# Side-chain changes in a minibinder against a GNAT-family acyltransferase

The target is a predicted N-acyltransferase of the GNAT family from Eubacteriales.

Target sequence: MQIKWLKGTDDLTDAYKIRFKVFVEEQNVPADIEIDDIDGIAHHLVVYQDGIPVGTGRVFEQGGRYYLGRIAVLKEYRKQHIGSLIVKLLLQKAFEWGAEEVHIHAQTSALEFYKKLGFIPYGEPYDEAGIGHISMVAYRKK

Starting binder sequence: SRVARQARWLRRQLRRHGFSENMVDILIAVFRSRSAEGLFARASVQEILDFLVQFGRDILDGPASQDDFSPYDDGESLAARIARARRQ

Here is the predicted structure of the unmutated complex.
């Protein structure tokens, strides 16, 4: 297994391949919104297994807050702790930059996954196109 | 090299802590990535081991059998993305 960090100005092809397979092909996200302007300012993580890019995620600062997003693992490589690894590495990176807190906008179906990784829900739940959403935050540990 | 010697020793110690081969591979990848960034430059190999053991236990205490990620978690709502796409 190899772990690679990319700046938003680097070649993001491997991150995009994973995101397209997971979000566009598997989950039917429109392809024209999958890549956005945040990609250029984010730091990206790619996990490789036997030279194959199998997992990715991004961390960025916007409006004075740090966020995680675009966390994806190829279907064939799930249930091997790669998703948990990615989230924990992105959190650790933000905290090492001096973030006091890191935020996500999670689908409610992922609530327990993120709670187990140290995220705490806040604010009002809301529905978006029939899918429940909730904001969550992870704090720097003492 | 020093990193290669540390990795061999760390693999043995991580196995002795009861981690599966999958978790040992993950934790050694973390070690190599952080070493490449200079984040262990002042750490003893015992301090590195202690970090990796805790990192691995935190992952295993999470939803290991259900670590299927949420497919679209980021700082922008789905509604905002759909609205932006429809302006094009």
């Amino acid at each position: 297994m190899q772990i690679k960090w990319l700046k938003g100005t680097d070649d993001l092809t491997d991150a995009y391949k994973i995101r397209f397979k997971v979000f566009v092909e598997e989950q039917n996200v429109p392809a024209d919104i999958e890549i956005d302007d945040i990609d250029g300012i984010a730091h990206h993580l790619v996990v490789y297994q036997d030279g194959i890019p199998v997992g990715t995620g991004r961390v960025f600062e916007q409006g004075g807050r740090y966020y995680l997003g675009r966390i994806a693992v190829l279907k064939e490589y799930r249930k091997q702790h790669i998703g948990s690894l990615i989230v924990k590495l992105l959190l650790q990176k933000a905290f090492e930059w001096g973030a006091e807190e890191v935020h996500i906008h999670a689908q409610t179906s992922a609530l327990e996954f993120y709670k187990k990784l140290g995220f705490i829900p806040y604010g009002e739940p809301y529905d978006e196109a029939g899918i429940g959403h909730i904001s969550m935050v992870a704090y720097r540990k003492k | 090299s020093r990193v290669a010697r540390q990795a061999r020793w760390l693999r043995r110690q991580l196995r002795r802590h009861g981690f599966s081969e999958n978790m040992v591979d993950i934790l050694i990848a973390v070690f190599r990535s952080r070493s490449a960034e200079g984040l262990f430059a002042r750490a003893s190999v015992q301090e590195i081991l202690d970090f990796l053991v805790q990192f691995g236990r935190d992952i295993l205490d999470g939803p290991a059998s259900q670590d299927d990620f949420s497919p679209y978690d980021d700082g922008e709502s789905l509604a905002a993305r759909i609205a932006r796409a429809r302006r094009q």

All structures and binding changes described here are computed predictions, not measurements.

## Leucine 60 to isoleucine

With leucine 60 changed to isoleucine, predicted binding to the target appears unaffected. Leu60, in the binder's third helix, rests against the target's His81, which isoleucine only grazes. The two side chains have the same size but branch differently, and the looser fit seems to cost little. The starting sequence remains the working design.

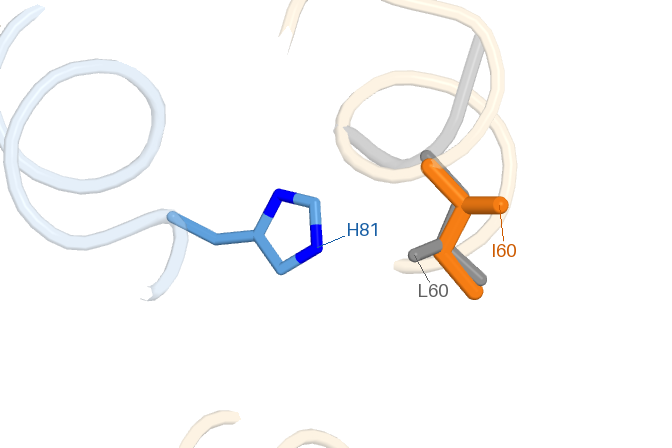
Leucine 60 to isoleucine beside target His81, with the old side chain in gray, the new one in orange and the target residue in blue. Here and below, any dashes link polar atoms that lie close in one sampled model; some don't hold up in repeat predictions, and the text doesn't count them.

## Arginine 84 to phenylalanine

Arginine 84 to phenylalanine ties with the working design in predicted binding. Arg84, in the binder's fourth helix, only brushes the target's Asp36, and phenylalanine finds no lasting partner. So marginal a contact probably contributes little, even between opposite charges. Arginine stays.

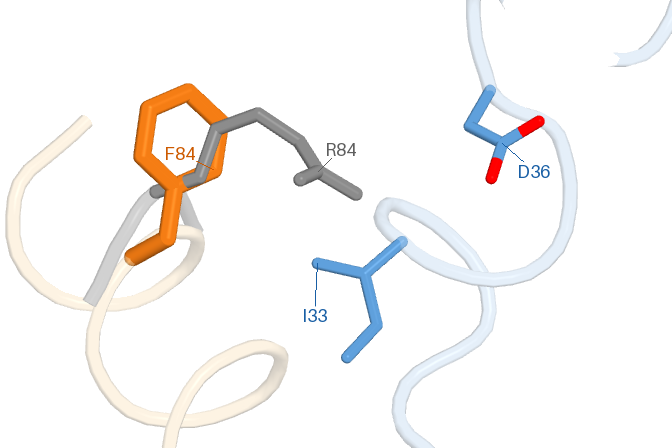
Arginine 84 to phenylalanine, with target Ile33 and Asp36.

## Phenylalanine 69 to valine

Computed binding strength for the phenylalanine 69 to valine variant seems level with the working design. The position lies in the long loop between the binder's third and fourth helices, and both side chains lean on the target's Ile71. A small hydrophobic group apparently serves as well as the ring. The change is not kept.

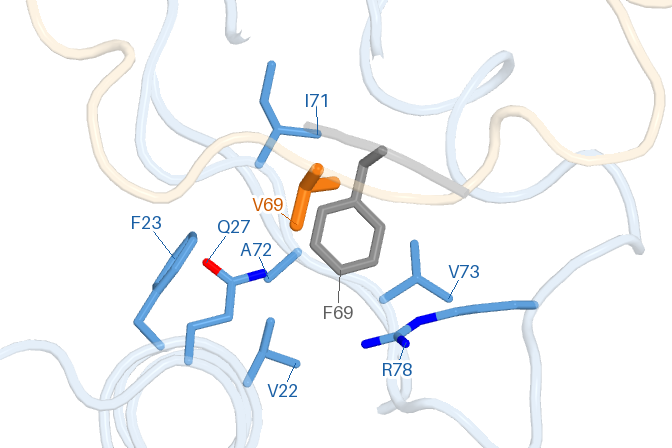
Phenylalanine 69 to valine, with target residues including Phe23, Ile71 and Val73.

## Phenylalanine 55 to glutamate

With phenylalanine 55 changed to glutamate, predicted binding appears greatly diminished. From the binder's third helix, Phe55 lies against the target's Leu85, Lys88 and Leu89. Glutamate trades this packing for a hydrogen bond to target Gln92. The binder also shifts, so that its Asp58 and Ile59 lose their packing against target Lys88 and Leu85, respectively, and its Glu37 approaches the like-charged target Glu96.

Two leucines and the hydrocarbon stem of a lysine make an oily surface, which probably suits an aromatic ring far better than a carboxylate that prefers water. Phenylalanine stays.

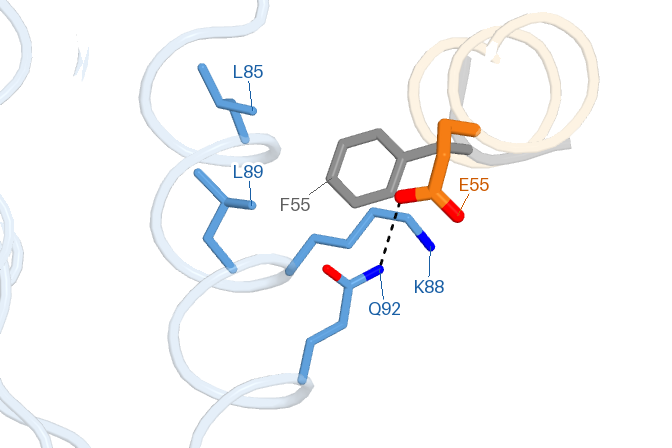
Phenylalanine 55 to glutamate, with target Leu85, Lys88, Leu89 and Gln92.

## Phenylalanine 69 to isoleucine

Set against the working design, phenylalanine 69 to isoleucine is a draw in modelled binding. Where the ring presses on target Ile71, isoleucine makes only glancing contact with that residue and with target Phe23, Ala72, Val73 and Tyr114. The binder shifts and picks up contacts elsewhere, including a hydrogen bond from its Arg34 to target Gln92, which may offset the looser fit. The change is set aside.

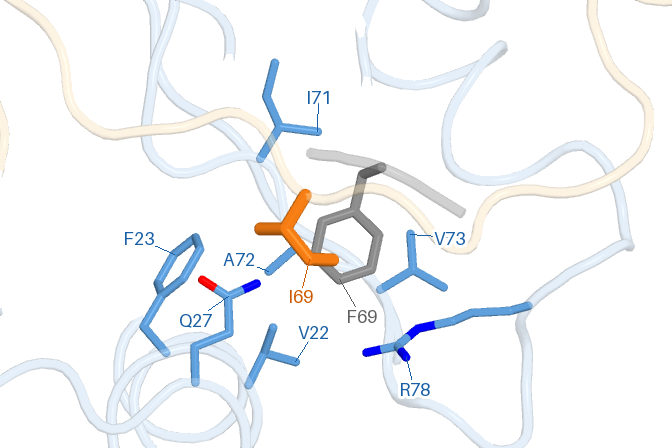
Phenylalanine 69 to isoleucine, with target residues including Phe23, Ile71, Ala72 and Val73.

## Glutamate 76 to histidine

Predicted binding for the glutamate 76 to histidine variant seems on a par with the working design. Glu76, in the binder's long loop, sits near another negative charge, the target's Asp36. Histidine removes that pairing, hydrogen-bonds to target Gln62 and rests on target Tyr67. These contacts look favorable and do not explain the lack of gain. Glutamate stays.

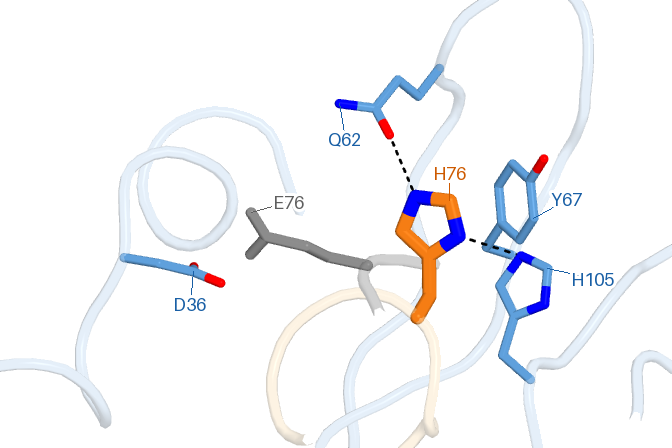
Glutamate 76 to histidine, with target Asp36, Gln62, Tyr67 and His105.

## Glutamine 66 to glutamate

When glutamine 66 becomes glutamate, computed binding appears unchanged. In the binder's loop, glutamine skims the target's Phe113, whereas glutamate lies against target Lys79. The charges are complementary, but no salt bridge appears, which may be why nothing is gained. The working design stands.

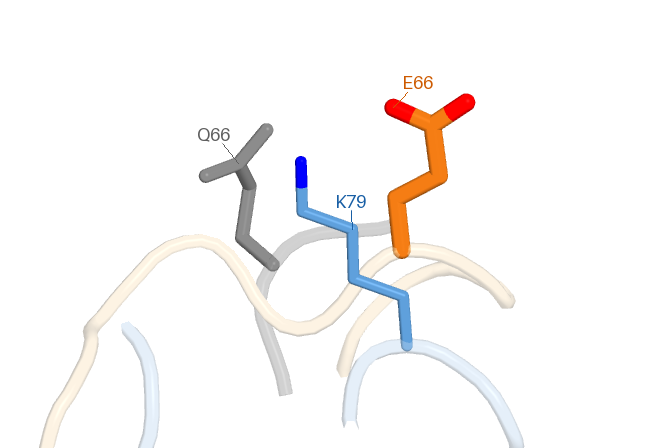
Glutamine 66 to glutamate, with target Lys79.

## Phenylalanine 55 to valine

Between phenylalanine 55 to valine and the working design, the predicted advantage goes to the working design by a wide margin. The variant cannot be placed reliably on the target, so its contacts are unknown. Valine is hydrophobic but probably too short to span target Leu85, Lys88 and Leu89 as the ring does. Together with the glutamate result, this suggests a need for both bulk and nonpolar surface. The binder keeps Phe55.

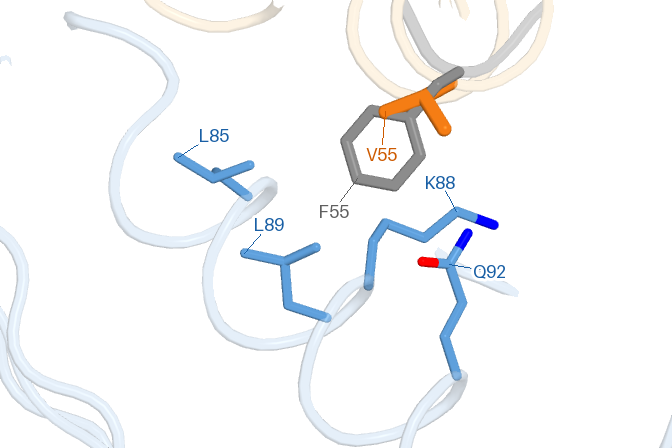
Phenylalanine 55 to valine, with target Leu85, Lys88, Leu89 and Gln92.

## Tyrosine 72 to valine

Modelled binding strength for the tyrosine 72 to valine variant seems level with the working design. The binder's loop residue Tyr72 nestles against target Phe23, Val29 and Arg70 and hydrogen-bonds to that arginine. Valine retains only faint contact with target Phe23 and Arg70. The contacts do not show why so much can be lost without penalty. The change is not adopted.

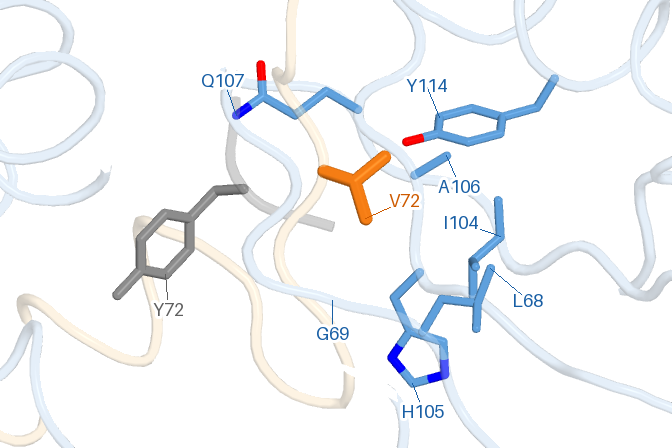
Tyrosine 72 to valine, with target residues including His105, Gln107 and Tyr114.

## Asparagine 22 to phenylalanine

With asparagine 22 changed to phenylalanine, predicted binding appears unaffected. Asn22, in the binder's second helix, hydrogen-bonds to the backbone of target Gln80. The ring instead lies against target Met1 and Gln80, while the binder's Met23 loses its contact with target His81. Packing seems to replace the polar bond at about equal value, and asparagine stays.

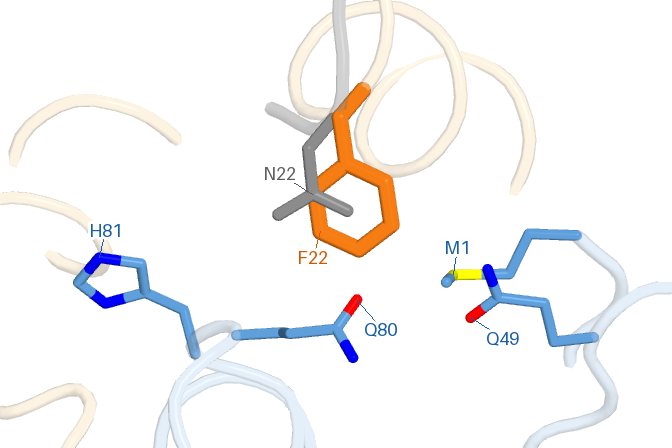
Asparagine 22 to phenylalanine, with target Met1, Gln49, Gln80 and His81.

## Phenylalanine 69 to histidine

Phenylalanine 69 to histidine ties with the working design in computed binding. The more polar ring gives up the packing against target Ile71 and makes no persistent contact in its place. Since valine, isoleucine and histidine are all tolerated, this loop side chain probably bears little of the interface. Phenylalanine remains.

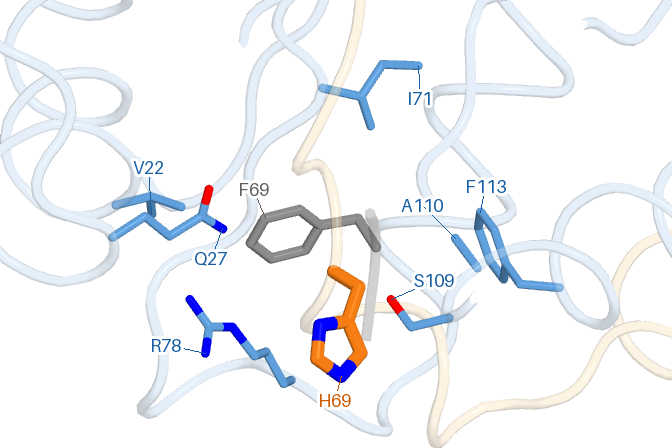
Phenylalanine 69 to histidine, with target residues including Ile71, Arg78 and Phe113.

## Aspartate 61 to alanine

Predicted binding strength for the aspartate 61 to alanine variant seems higher than for the working design. Asp61, at the end of the binder's third helix, just reaches the target's Lys116. Alanine has no stable target contact, although the binder's nearby Ala64 now settles against target Lys79.

Direct contacts at position 61 do not explain the gain. Aspartate is a poor helix former and alanine a good one, so the change may steady the helix end and help position the following loop. Ala61 enters the working design.

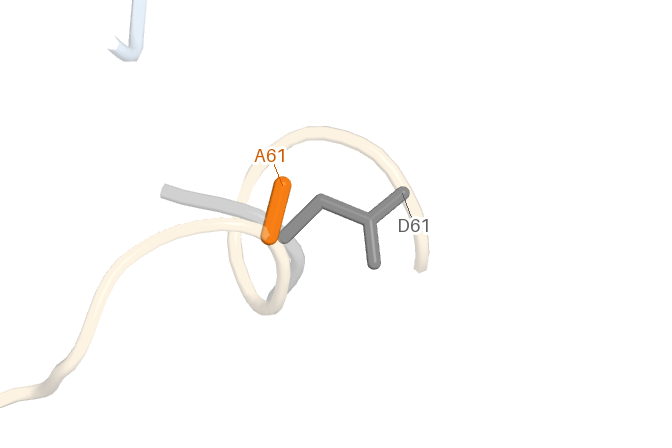
Aspartate 61 to alanine, with no target residue near enough to be drawn.

## Glycine 75 to serine

With glycine 75 changed to serine in the new working design, modelled binding appears unaltered. This loop glycine lightly touches target Phe60, Gln62, Tyr67 and His105, and serine keeps only the touch on His105. The loop seems to accept a small side chain, but the hydroxyl gains no hydrogen bond to the target. Glycine stays.

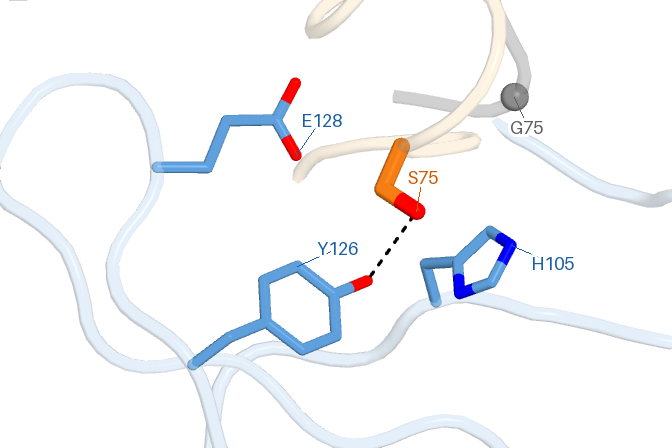
Glycine 75 to serine, with the old binder overlaid on the new pose beside target His105, Tyr126 and Glu128.

## Proline 71 to leucine

Proline 71 to leucine comes out even with the working design in predicted binding. The loop proline rests on target Gln107, whereas leucine meets target Phe23, Val29 and Arg70, a partly nonpolar patch suited to it. Meanwhile, the binder's Ala64 leaves target Lys79, and its Ser70 loses a backbone hydrogen bond to target Gln27. Gains and losses may cancel, and the change is dropped.

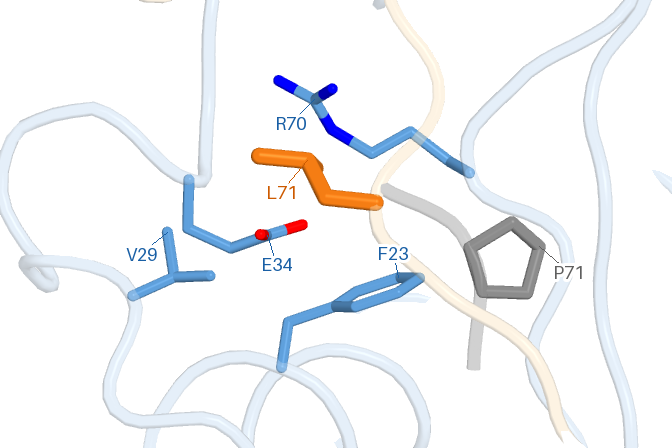
Proline 71 to leucine, with the old binder overlaid on the new pose beside target Phe23, Val29, Glu34 and Arg70.

## Proline 71 to glutamate

Computed binding for the proline 71 to glutamate variant seems to match the working design. Glutamate replaces packing against target Gln107 with a hydrogen bond to it, and the binder's Ser70 again loses its bond to target Gln27. With both leucine and glutamate tolerated, proline's rigidity appears dispensable, but neither displaces it from the working design.

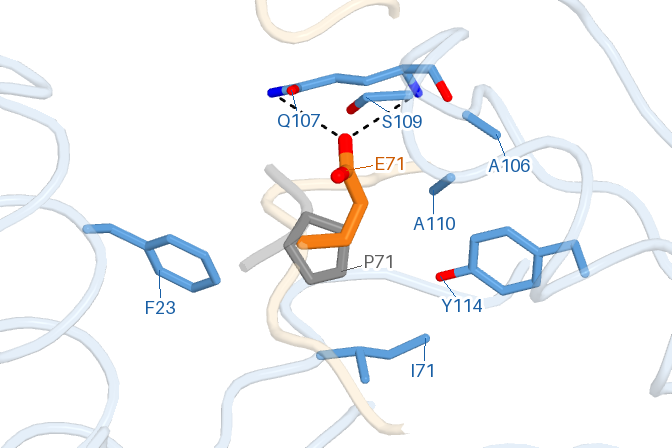
Proline 71 to glutamate, with target residues including Gln107, Ala110 and Tyr114.

## Glycine 62 to valine

With glycine 62 changed to valine, predicted binding appears enhanced. Gly62, just past the binder's third helix, has no side chain and scarcely meets target His81 and Lys116. Valine fits against target Phe113, Lys116 and Leu117. Nearby, the binder's Ala64 gains packing against target His81, and its Gln66 exchanges contact with target Phe113 for a hydrogen bond to Lys116.

The likely benefit is that valine's methyl groups cover a hydrophobic patch that glycine cannot fill, perhaps while also stiffening the loop. Val62 joins Ala61 in the working design.

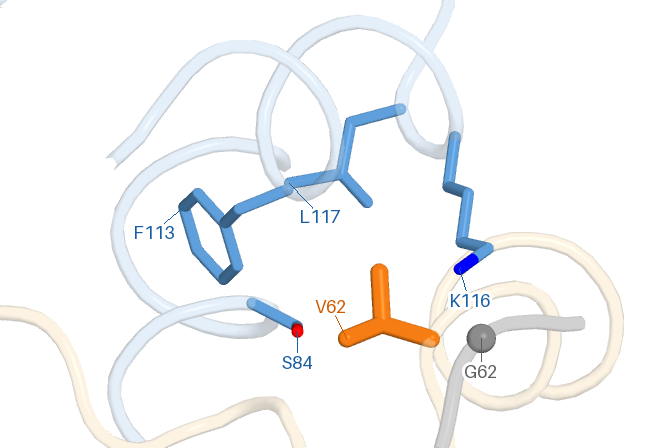
Glycine 62 to valine, with target Ser84, Phe113, Lys116 and Leu117.

## Serine 1 to aspartate

Serine 1 to aspartate ties with the updated working design in modelled binding. Neither residue at the binder's amino terminus holds a contact with the target, so the added charge presumably has nothing to act on. Serine stays.

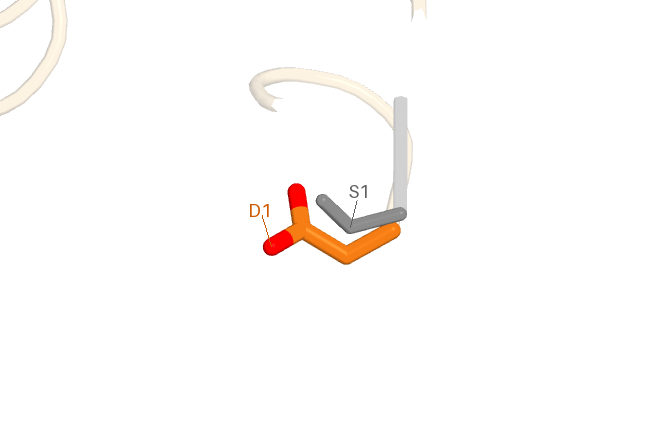
Serine 1 to aspartate, with no target residue close enough to show.

## Alanine 61 to glutamate

Predicted binding strength for the alanine 61 to glutamate variant seems level with the working design. Alanine now grazes target Lys116, and the longer glutamate lies against it. Because an acidic residue returns without penalty, charge alone is unlikely to explain aspartate's poorer showing. Glutamate, like alanine, favors helices, which fits a conformational explanation, although the binder's new Val62 makes the comparison imperfect. Alanine is retained.

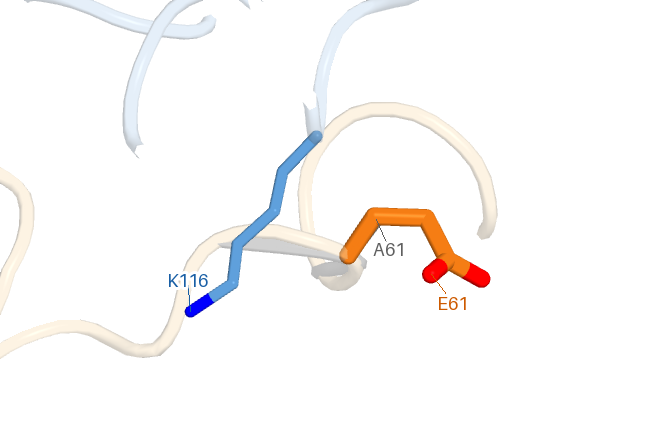
Alanine 61 to glutamate, with target Lys116.

## Proline 63 to serine

When proline 63 becomes serine, computed binding appears unaffected. The loop proline sits against target Lys116, while serine only skims target His81. The binder's Gln66 takes up packing against that lysine, possibly making good the loss. The change is not carried forward.

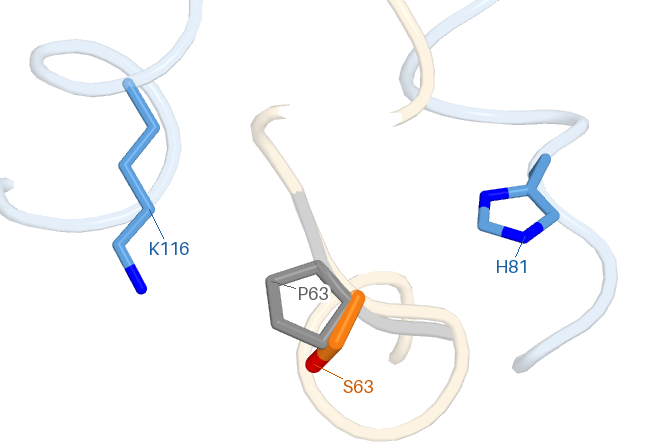
Proline 63 to serine, with target His81 and Lys116.

## The final design

The best design overall carries aspartate 61 to alanine and glycine 62 to valine. Its predicted binding is far better than that of the starting binder, and its interface is modelled with confidence.

Final binder sequence: SRVARQARWLRRQLRRHGFSENMVDILIAVFRSRSAEGLFARASVQEILDFLVQFGRDILAVPASQDDFSPYDDGESLAARIARARRQ

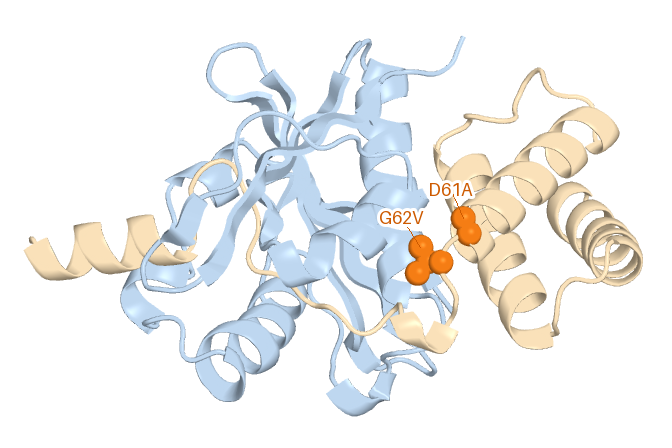
The final complex, with the target in pale blue, the binder in pale orange and the side chains that differ from the start as orange spheres.

## What this target wants from a binder

Above all, the predictions favor a large nonpolar side chain at binder position 55, covering target Leu85, Lys88 and Leu89. Phenylalanine serves, while the charged glutamate and the small valine are both to be avoided. The binder's Ile26, Val30 and Ile59 extend this hydrophobic contact, and its Arg34, Glu37 and Asp58 form salt bridges with target Glu96, Lys93 and Lys88, respectively. In the long loop, the binder's Asp67, Asp73 and Asp74 add a network of polar bonds. None of these supporting positions is varied, so their importance is inferred from structure alone.

Where the binder's third helix turns into the loop, the predictions favor a hydrophobic side chain such as valine over glycine at position 62, reaching target Phe113, Lys116 and Leu117. At binder position 61 they favor a helix-forming residue over aspartate: alanine or, alongside Val62, glutamate.

Binder positions 22, 60, 63, 66, 69, 71, 72, 75 and 76 tolerate the replacements tried without predicted gain, even when new contacts appear. What the predictions reward is nonpolar cover for the target's two hydrophobic patches, one at Leu85 and Leu89 and the other at Phe113 and Leu117.